Mutations in a minibinder against a DUSAM domain-containing protein

The target is a DUSAM domain-containing protein from Archangiaceae.

Target sequence: MRALLRRTAPTAAINEAETEEALKSPEGAEALMGMVLSRFRESARRFLNSMYRMTSLRDSGDIEGACQQMCDVLAVEVVPRFRQAAEEQLKGLK

Starting binder: MKKRFEDFSEPQRQLIKVMVANLKPYPGEEKVVRLFLKAFMEGADEAFKKNPGLEEVVLRLVKEN

This is the structural model for those sequences.
């Protein structure tokens, strides 16, 4: 559990010092887990909504708007496969 | 996760496979990994409910890898 939390806390924008402070107690570790899980839930929702909006914009002819959706994903997304997907879509939109 | 793997739709099963591959879990982390998958799939399910055409988009993205 603790090792996985250390690997995933950066995706929740939690730095190393905050992570180690939280892991000093059972209560802190539980709170850290909740925050990381919440960010994973948000990331999945955000990524999929952005992909949907990109597709809709592309199908309506707004290529610039579609590209912006993928750029917005790249600004915040830390899951490597989702970053790769956004990059592939940008390449295809040109 | 409340459902068995077979009870998920094909897009959902592919997202599960992608997330497991990205977490790269160590032996002994299976319980915690299931919690991460549950949170991830809850967010994905919300997006699918609001955007019915999204399943086709997900299948295309996963297939390209």
């Amino acid at each position: 559990m603790r090792a996985l939390l250390r690997r995933t806390a950066p995706t929740a924008a939690i730095n190393e010092a905050e992570t180690e402070e939280a892991l000093k107690s059972p209560e802190g570790a539980e709170a850290l887990m909740g925050m990381v899980l919440s960010r994973f839930r948000e990331s999945a929702r955000r990524f999929l909504n952005s992909m949907y909006r990109m597709t809709s914009l592309r199908d309506s002819g707004d290529i610039e708007g579609a590209c912006q959706q993928m750029c917005d994903v790249l600004a915040v997304e830390v899951v490597p496969r989702f970053r790769q997907a956004a990059e592939e879509q940008l390449k295809g939109l040109k | 996760m409340k459902k068995r793997f077979e009870d998920f739709s094909e897009p959902q099963r592919q997202l599960i496979k992608v997330m497991v591959a990205n977490l790269k879990p160590y032996p002994g982390e299976e319980k915690v990994v299931r919690l991460f998958l549950k949170a991830f799939m809850e967010g994905a399910d919300e997006a699918f409910k609001k955007n019915p055409g999204l399943e086709e988009v997900v299948l295309r993205l996963v297939k390209e890898n």

All structures and effects are computed, so a prediction rather than an experiment decides how each candidate fares.

1. V32I alters a helix 2 valine that rests against target Met1 and Leu4. Predicted affinity stays about level with the starting design, which remains the running best. Ile32 keeps both contacts and reaches target Met33, suggesting room for a slightly larger hydrophobic group but little reward for it.

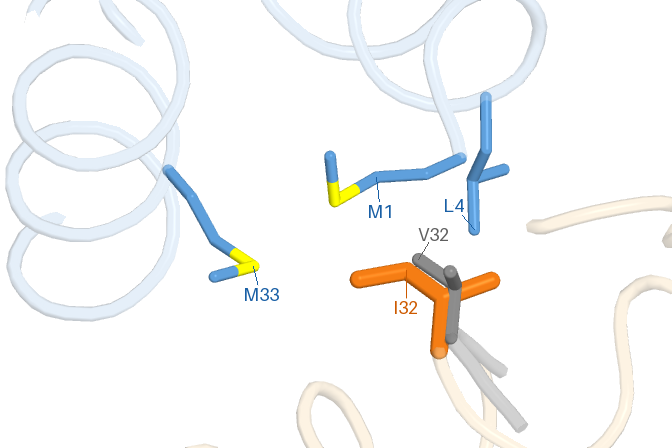
V32I beside target Met1, Leu4 and Met33, with the old side chain gray, the new one orange and target residues blue. In every panel, a dashed line is a polar contact in that particular model; the description keeps to bonds found in a majority of the models.

2. N51T replaces a loop asparagine that hydrogen-bonds to target Asn49 and touches target Tyr52. The mutation is predicted to weaken binding. The candidate cannot be placed reliably on the target; the shorter, branched threonine may be unable to reproduce the amide's hydrogen bond.

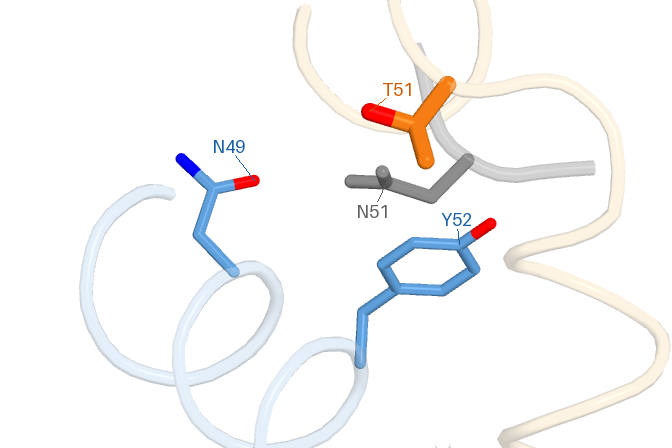
N51T with target Asn49 and Tyr52.

3. M19L+V32E+F36D changes three hydrophobic residues. Binder Met19 touches target Phe40, Val32 meets target Met1 and Leu4, and Phe36 lies among target Leu4, Thr8, Met33, Val36, Leu37 and Phe40. The combination is expected to reduce affinity sharply. No dependable binding mode emerges. Burying two carboxylates against a nonpolar surface is probably costly, although no mutation is tested alone.

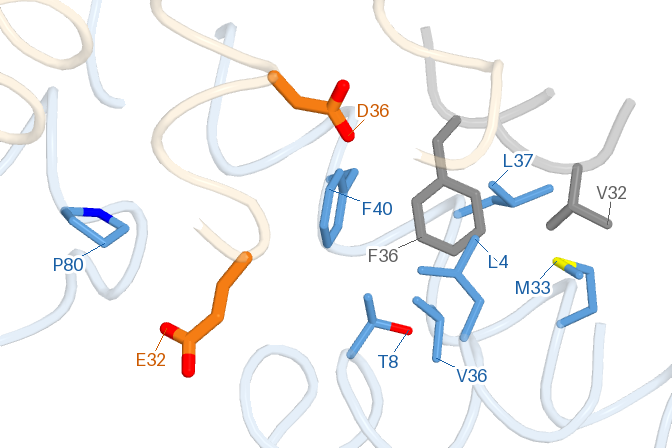
F36D and V32E, laid onto the earlier design's pose, with target Leu4, Thr8, Met33, Val36, Leu37 and Phe40.

4. In E29Y+V32A+G53A, the original loop residue Glu29 forms a salt bridge with target Arg7, Val32 contacts target Met1 and Leu4, and Gly53 of helix 3 grazes target Tyr52. Binding is predicted to diminish greatly. The binder's placement becomes uncertain, and either the missing charge or the smaller side chain at 32 could contribute.

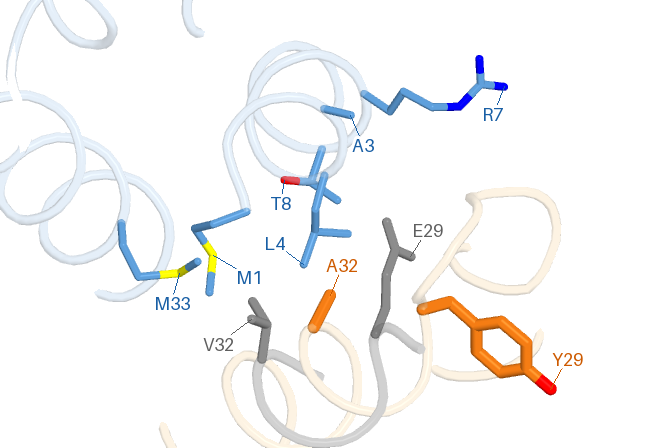
V32A and E29Y near target Met1, Leu4, Arg7 and Met33.

5. E29M changes only the glutamate paired with target Arg7. It is predicted to weaken binding greatly. Again the complex has no reliable arrangement. Methionine has similar reach but no charge, which points to the salt bridge as an anchor and could explain much of the previous result.

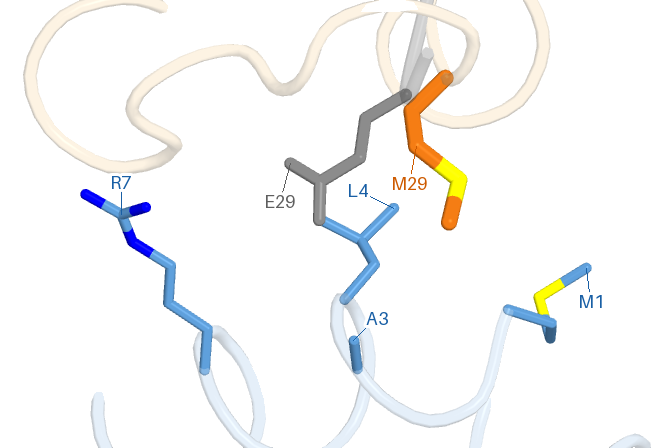
E29M near target Met1, Ala3, Leu4 and Arg7.

6. R60W replaces a helix 3 arginine that sits close to the like-charged target Arg58. The mutation is expected to enhance affinity substantially, and this candidate becomes the running best. Trp60 itself makes no consistent target contact. Instead, the binder shifts: in helix 1, Glu10 now pairs with target Arg58 and touches target Thr55, while Pro11 meets target Met51. Binder Met19 and Leu23 leave target Phe40. Relief of charge repulsion and the new orientation probably account for the gain.

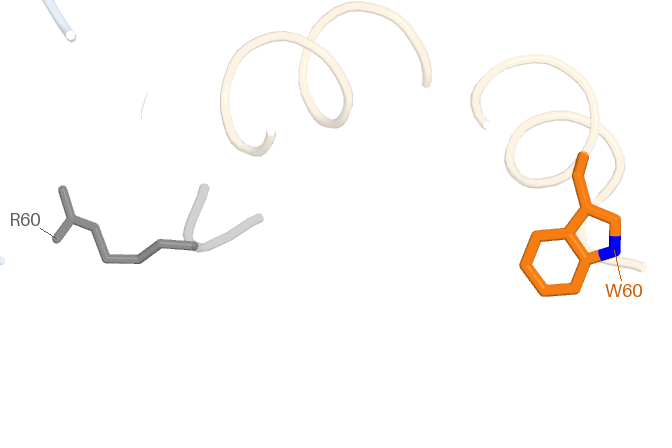
R60W, with the old binder laid onto the new pose and no target residue close enough to draw.

7. Q12F acts on a helix 1 glutamine that hydrogen-bonds to target Tyr52. Relative to the R60W design, it is predicted to diminish binding. Phe12 leans on target Leu48 and Tyr52 but cannot keep the bond, and binder Tyr26 loses its hydrogen bond to target Thr8. Added nonpolar contact apparently does not compensate.

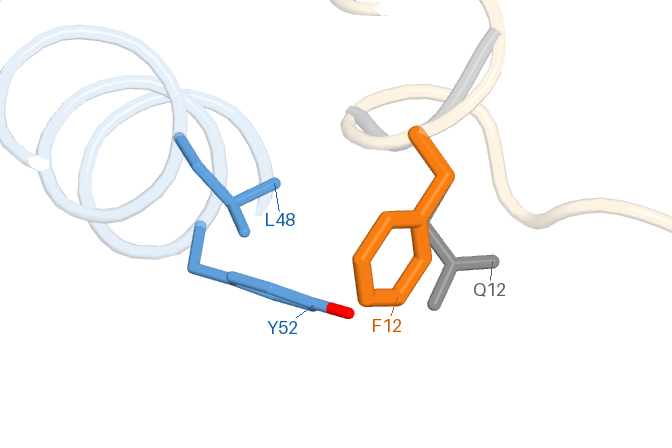
Q12F with target Leu48 and Tyr52.

8. F36Y adds a hydroxyl to the helix 2 ring that now contacts target Thr8, Leu37 and Phe40. Affinity is expected to fall. Tyr36 adds a contact with target Val36 and hydrogen-bonds to target Thr8, while binder Tyr26 loses its own bond to that threonine and its contact with target Leu4. The hydroxyl may simply displace an existing partner in a mostly nonpolar site.

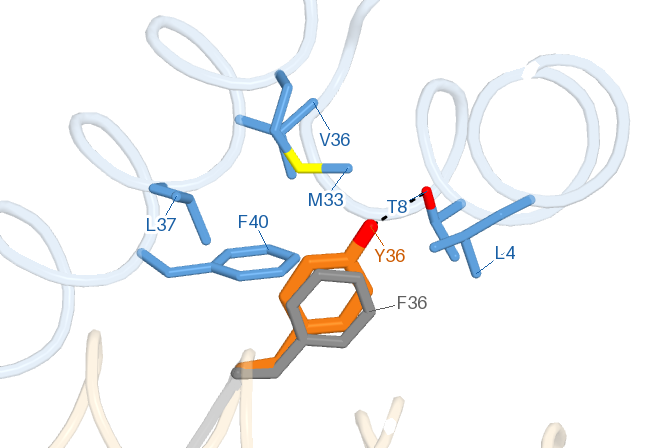
F36Y among target Leu4, Thr8, Met33, Val36, Leu37 and Phe40.

9. P11M+Q14T+L15V alters the binding face of helix 1. Pro11 touches target Met51, Tyr52 and Thr55; Gln14 touches target Phe47 and Met51 and hydrogen-bonds to target Gln89; Leu15 sits among target Ala44, Phe47, Leu48 and Phe82. The set is predicted to weaken binding markedly. Met11 trades target Thr55 for Leu48, Thr14 loses the hydrogen bond, and Val15 reaches only target Phe47. An underfilled hydrophobic site is plausible, but the three effects cannot be separated.

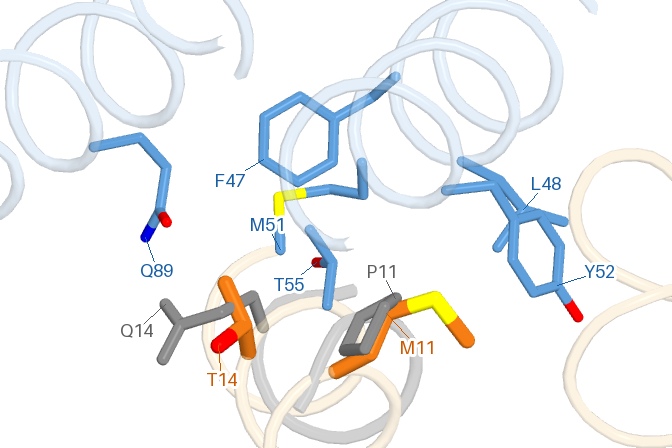
P11M and Q14T with target Phe47, Leu48, Met51, Tyr52, Thr55 and Gln89.

10. Q12E turns the amide bonded to target Tyr52 into a carboxylate. It is predicted to boost binding and joins R60W in the running best. Glu12 retains the hydrogen bond, while binder Asp45 exchanges its bond to target Tyr52 for a salt bridge with target Arg45. A charged acceptor may suit the tyrosine hydroxyl better, consistent with the poorer showing of phenylalanine here.

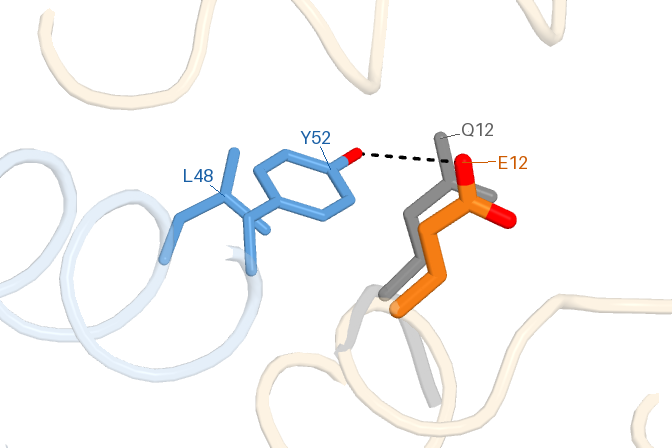
Q12E with target Leu48 and Tyr52.

11. A39D replaces a helix 2 alanine lying against target Leu37. A large reduction in affinity is expected. Asp39 still touches the leucine and gains a backbone hydrogen bond with target Arg41, but binder Leu35 loses target Met33 and Tyr26 loses its bond to target Thr8. A charged group probably fits poorly against this nonpolar patch.

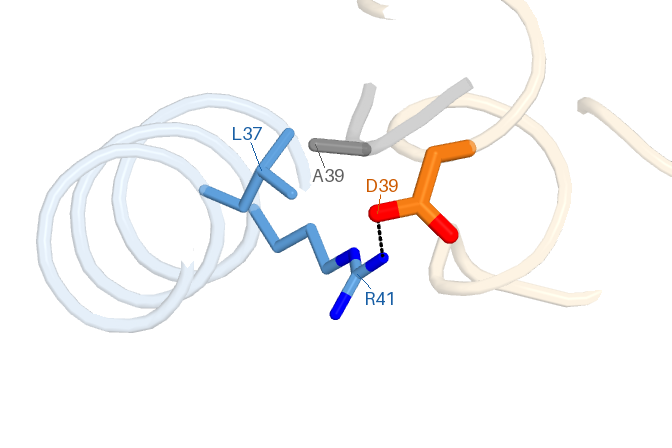
A39D with target Leu37 and Arg41, the old binder laid onto the new pose.

12. N22R changes a helix 1 asparagine in contact with target Arg81. The candidate is predicted to bind much more weakly. Arg22 lies against target Phe40 instead, and binder Phe40 loses contact with target Phe82. A positive charge seems ill suited to a site bordered by aromatic rings and an arginine.

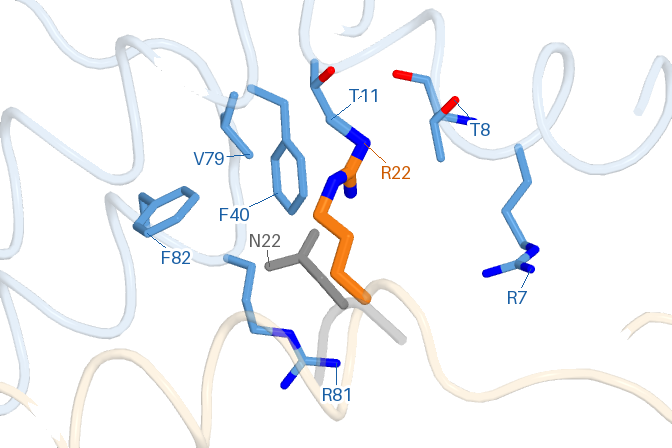
N22R with target Phe40, Val79, Arg81 and Phe82.

13. E29D+E30P+N51H shortens the glutamate paired with target Arg7 and replaces binder Glu30 and Asn51, neither of which contacts the target consistently in this pose. Together they are predicted to diminish binding greatly. None of the new residues holds a target contact. Aspartate may be too short for the salt bridge, in line with E29M, though proline could also disturb the start of helix 2.

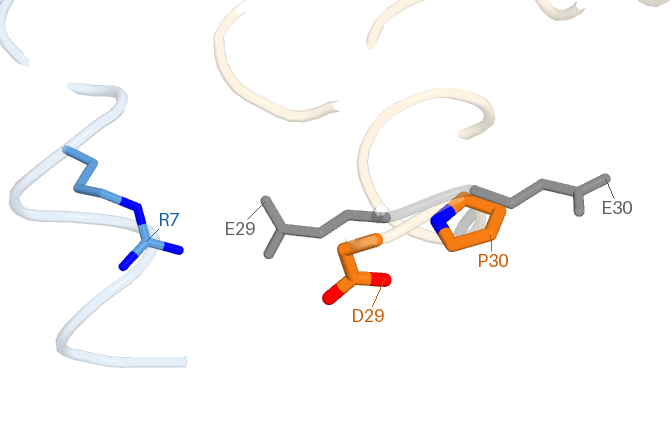
E29D and E30P with target Arg7.

14. E46R reverses the charge of a helix 2 residue that only brushes target Asn49 and Tyr52. It is expected to reduce affinity considerably. Arg46 grazes target Asn49, and neighboring binder Asp45 loses its salt bridge with target Arg45. Direct contacts explain little; positive charge may be unfavorable near that arginine.

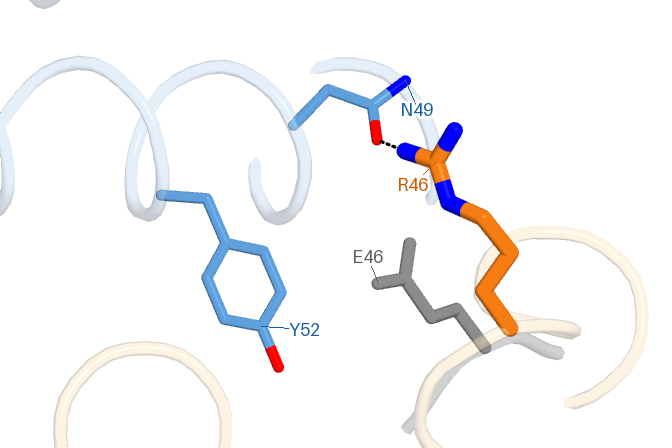
E46R with target Asn49 and Tyr52.

15. L15M replaces the helix 1 leucine that now rests on target Ala44 and Leu48. The mutation is predicted to weaken binding. Met15 keeps both contacts and adds target Phe47 and Phe82, so contacts alone do not explain the loss. Leucine may offer a better shape than either flexible methionine or the shorter valine tried earlier.

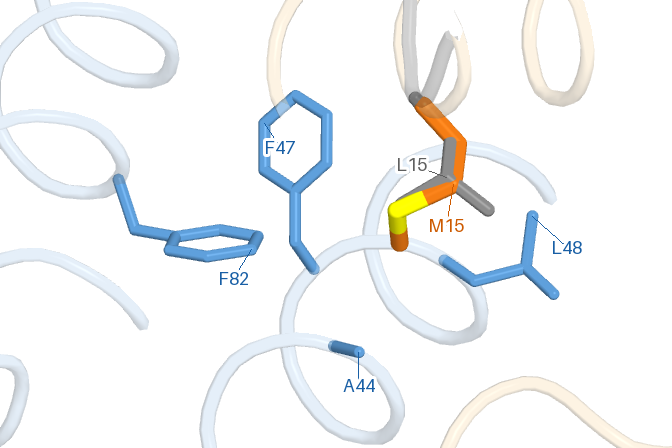
L15M among target Ala44, Phe47, Leu48 and Phe82.

16. In N22M+M41K+E46D, the original Asn22 touches target Arg81, binder Met41 has no lasting target contact, and Glu46 brushes target Asn49 and Tyr52. The combination is predicted to strengthen binding, and all three mutations enter the running best. Met22 spreads across target Phe40, Val79, Arg81 and Phe82, and binder Lys50 gains a hydrogen bond to target Tyr52. Lys41 and Asp46 hold no contacts. Uncharged packing at 22, unlike the earlier arginine, is a plausible explanation, but no candidate isolates it.

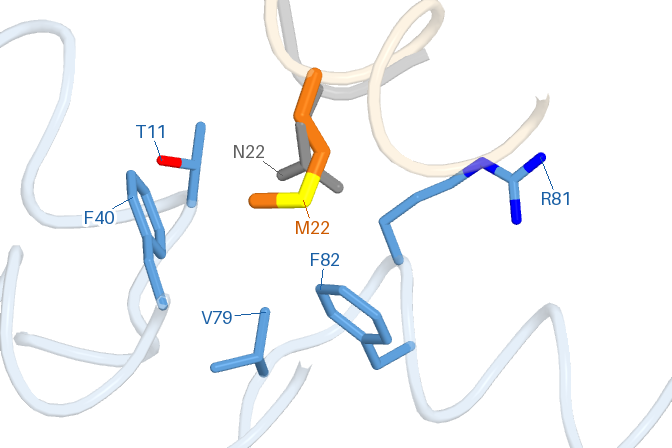
N22M with target Phe40, Val79, Arg81 and Phe82.

17. A21P+E42K+A44S spans helices 1 and 2. Binder Ala21 touches target Arg81, Glu42 forms a salt bridge with target Arg41 and a backbone hydrogen bond with target Arg45, and binder Ala44 grazes target Ala44, Arg45 and Leu48. Affinity is expected to drop steeply. Pro21 scarcely reaches target Arg81 and Lys42 loses its contacts, although Ser44 hydrogen-bonds to target Arg41. Charge reversal and a proline within a helix are both possible causes.

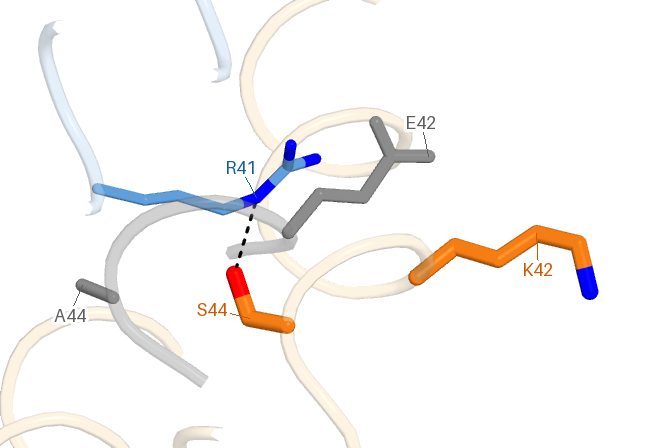
E42K and A44S with target Arg41, the old binder laid onto the new pose.

18. Q14A truncates the helix 1 glutamine that touches target Phe47 and Met51 and hydrogen-bonds to target Gln89. Predicted binding is essentially unchanged, and the running best stands. Ala14 keeps both nonpolar contacts, so the lost hydrogen bond appears dispensable. This hints that the mutations at 11 or 15 matter more in candidate 9.

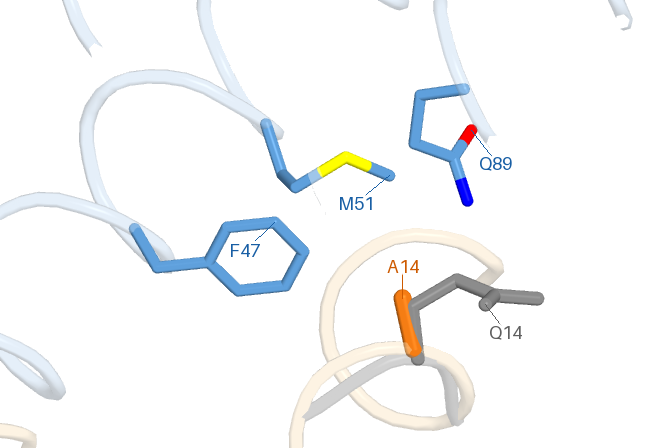
Q14A with target Phe47, Met51 and Gln89.

The best design overall is candidate 16, which carries Q12E+N22M+M41K+E46D+R60W and is predicted to bind far more strongly than the starting design.

Final binder: MKKRFEDFSEPERQLIKVMVAMLKPYPGEEKVVRLFLKAFKEGADDAFKKNPGLEEVVLWLVKEN

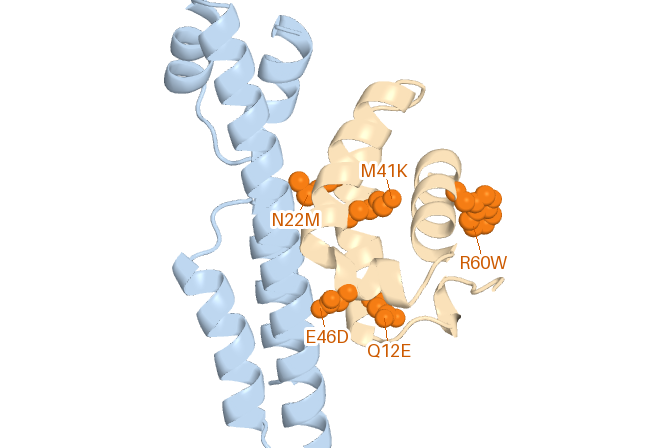
The final complex, with the target pale blue, the binder pale orange and side chains that differ from the start as orange spheres.

The predictions favor a hydrophobic center supplied by helices 1 and 2. Binder Pro11 covers target Met51, Tyr52 and Thr55, while Leu15, Val18, Met22 and Phe40 together engage target Phe40, Ala44, Leu48, Val79, Arg81 and Phe82. Binder Val32, Leu35, Phe36 and Ala39 extend this surface toward target Leu4 and Leu37. Leucine is preferred at 15, phenylalanine at 36 and alanine at 39, and methionine probably suits 22. Position 32 tolerates isoleucine, and 14 tolerates alanine.

Around this center, the predictions favor acidic binder residues: Glu10 for target Arg58, Glu29 for target Arg7, Glu42 for target Arg41, and Glu12 as a hydrogen-bond acceptor for target Tyr52. Single mutations support the choices at 12 and 29 most directly. The bond from binder Tyr26 to target Thr8 also seems worth preserving, since many poorer candidates lose it. The predictions disfavor arginine at binder positions 22, 46 and 60, carboxylates against the nonpolar patch, and bulkier side chains that add contacts at the expense of an existing polar interaction.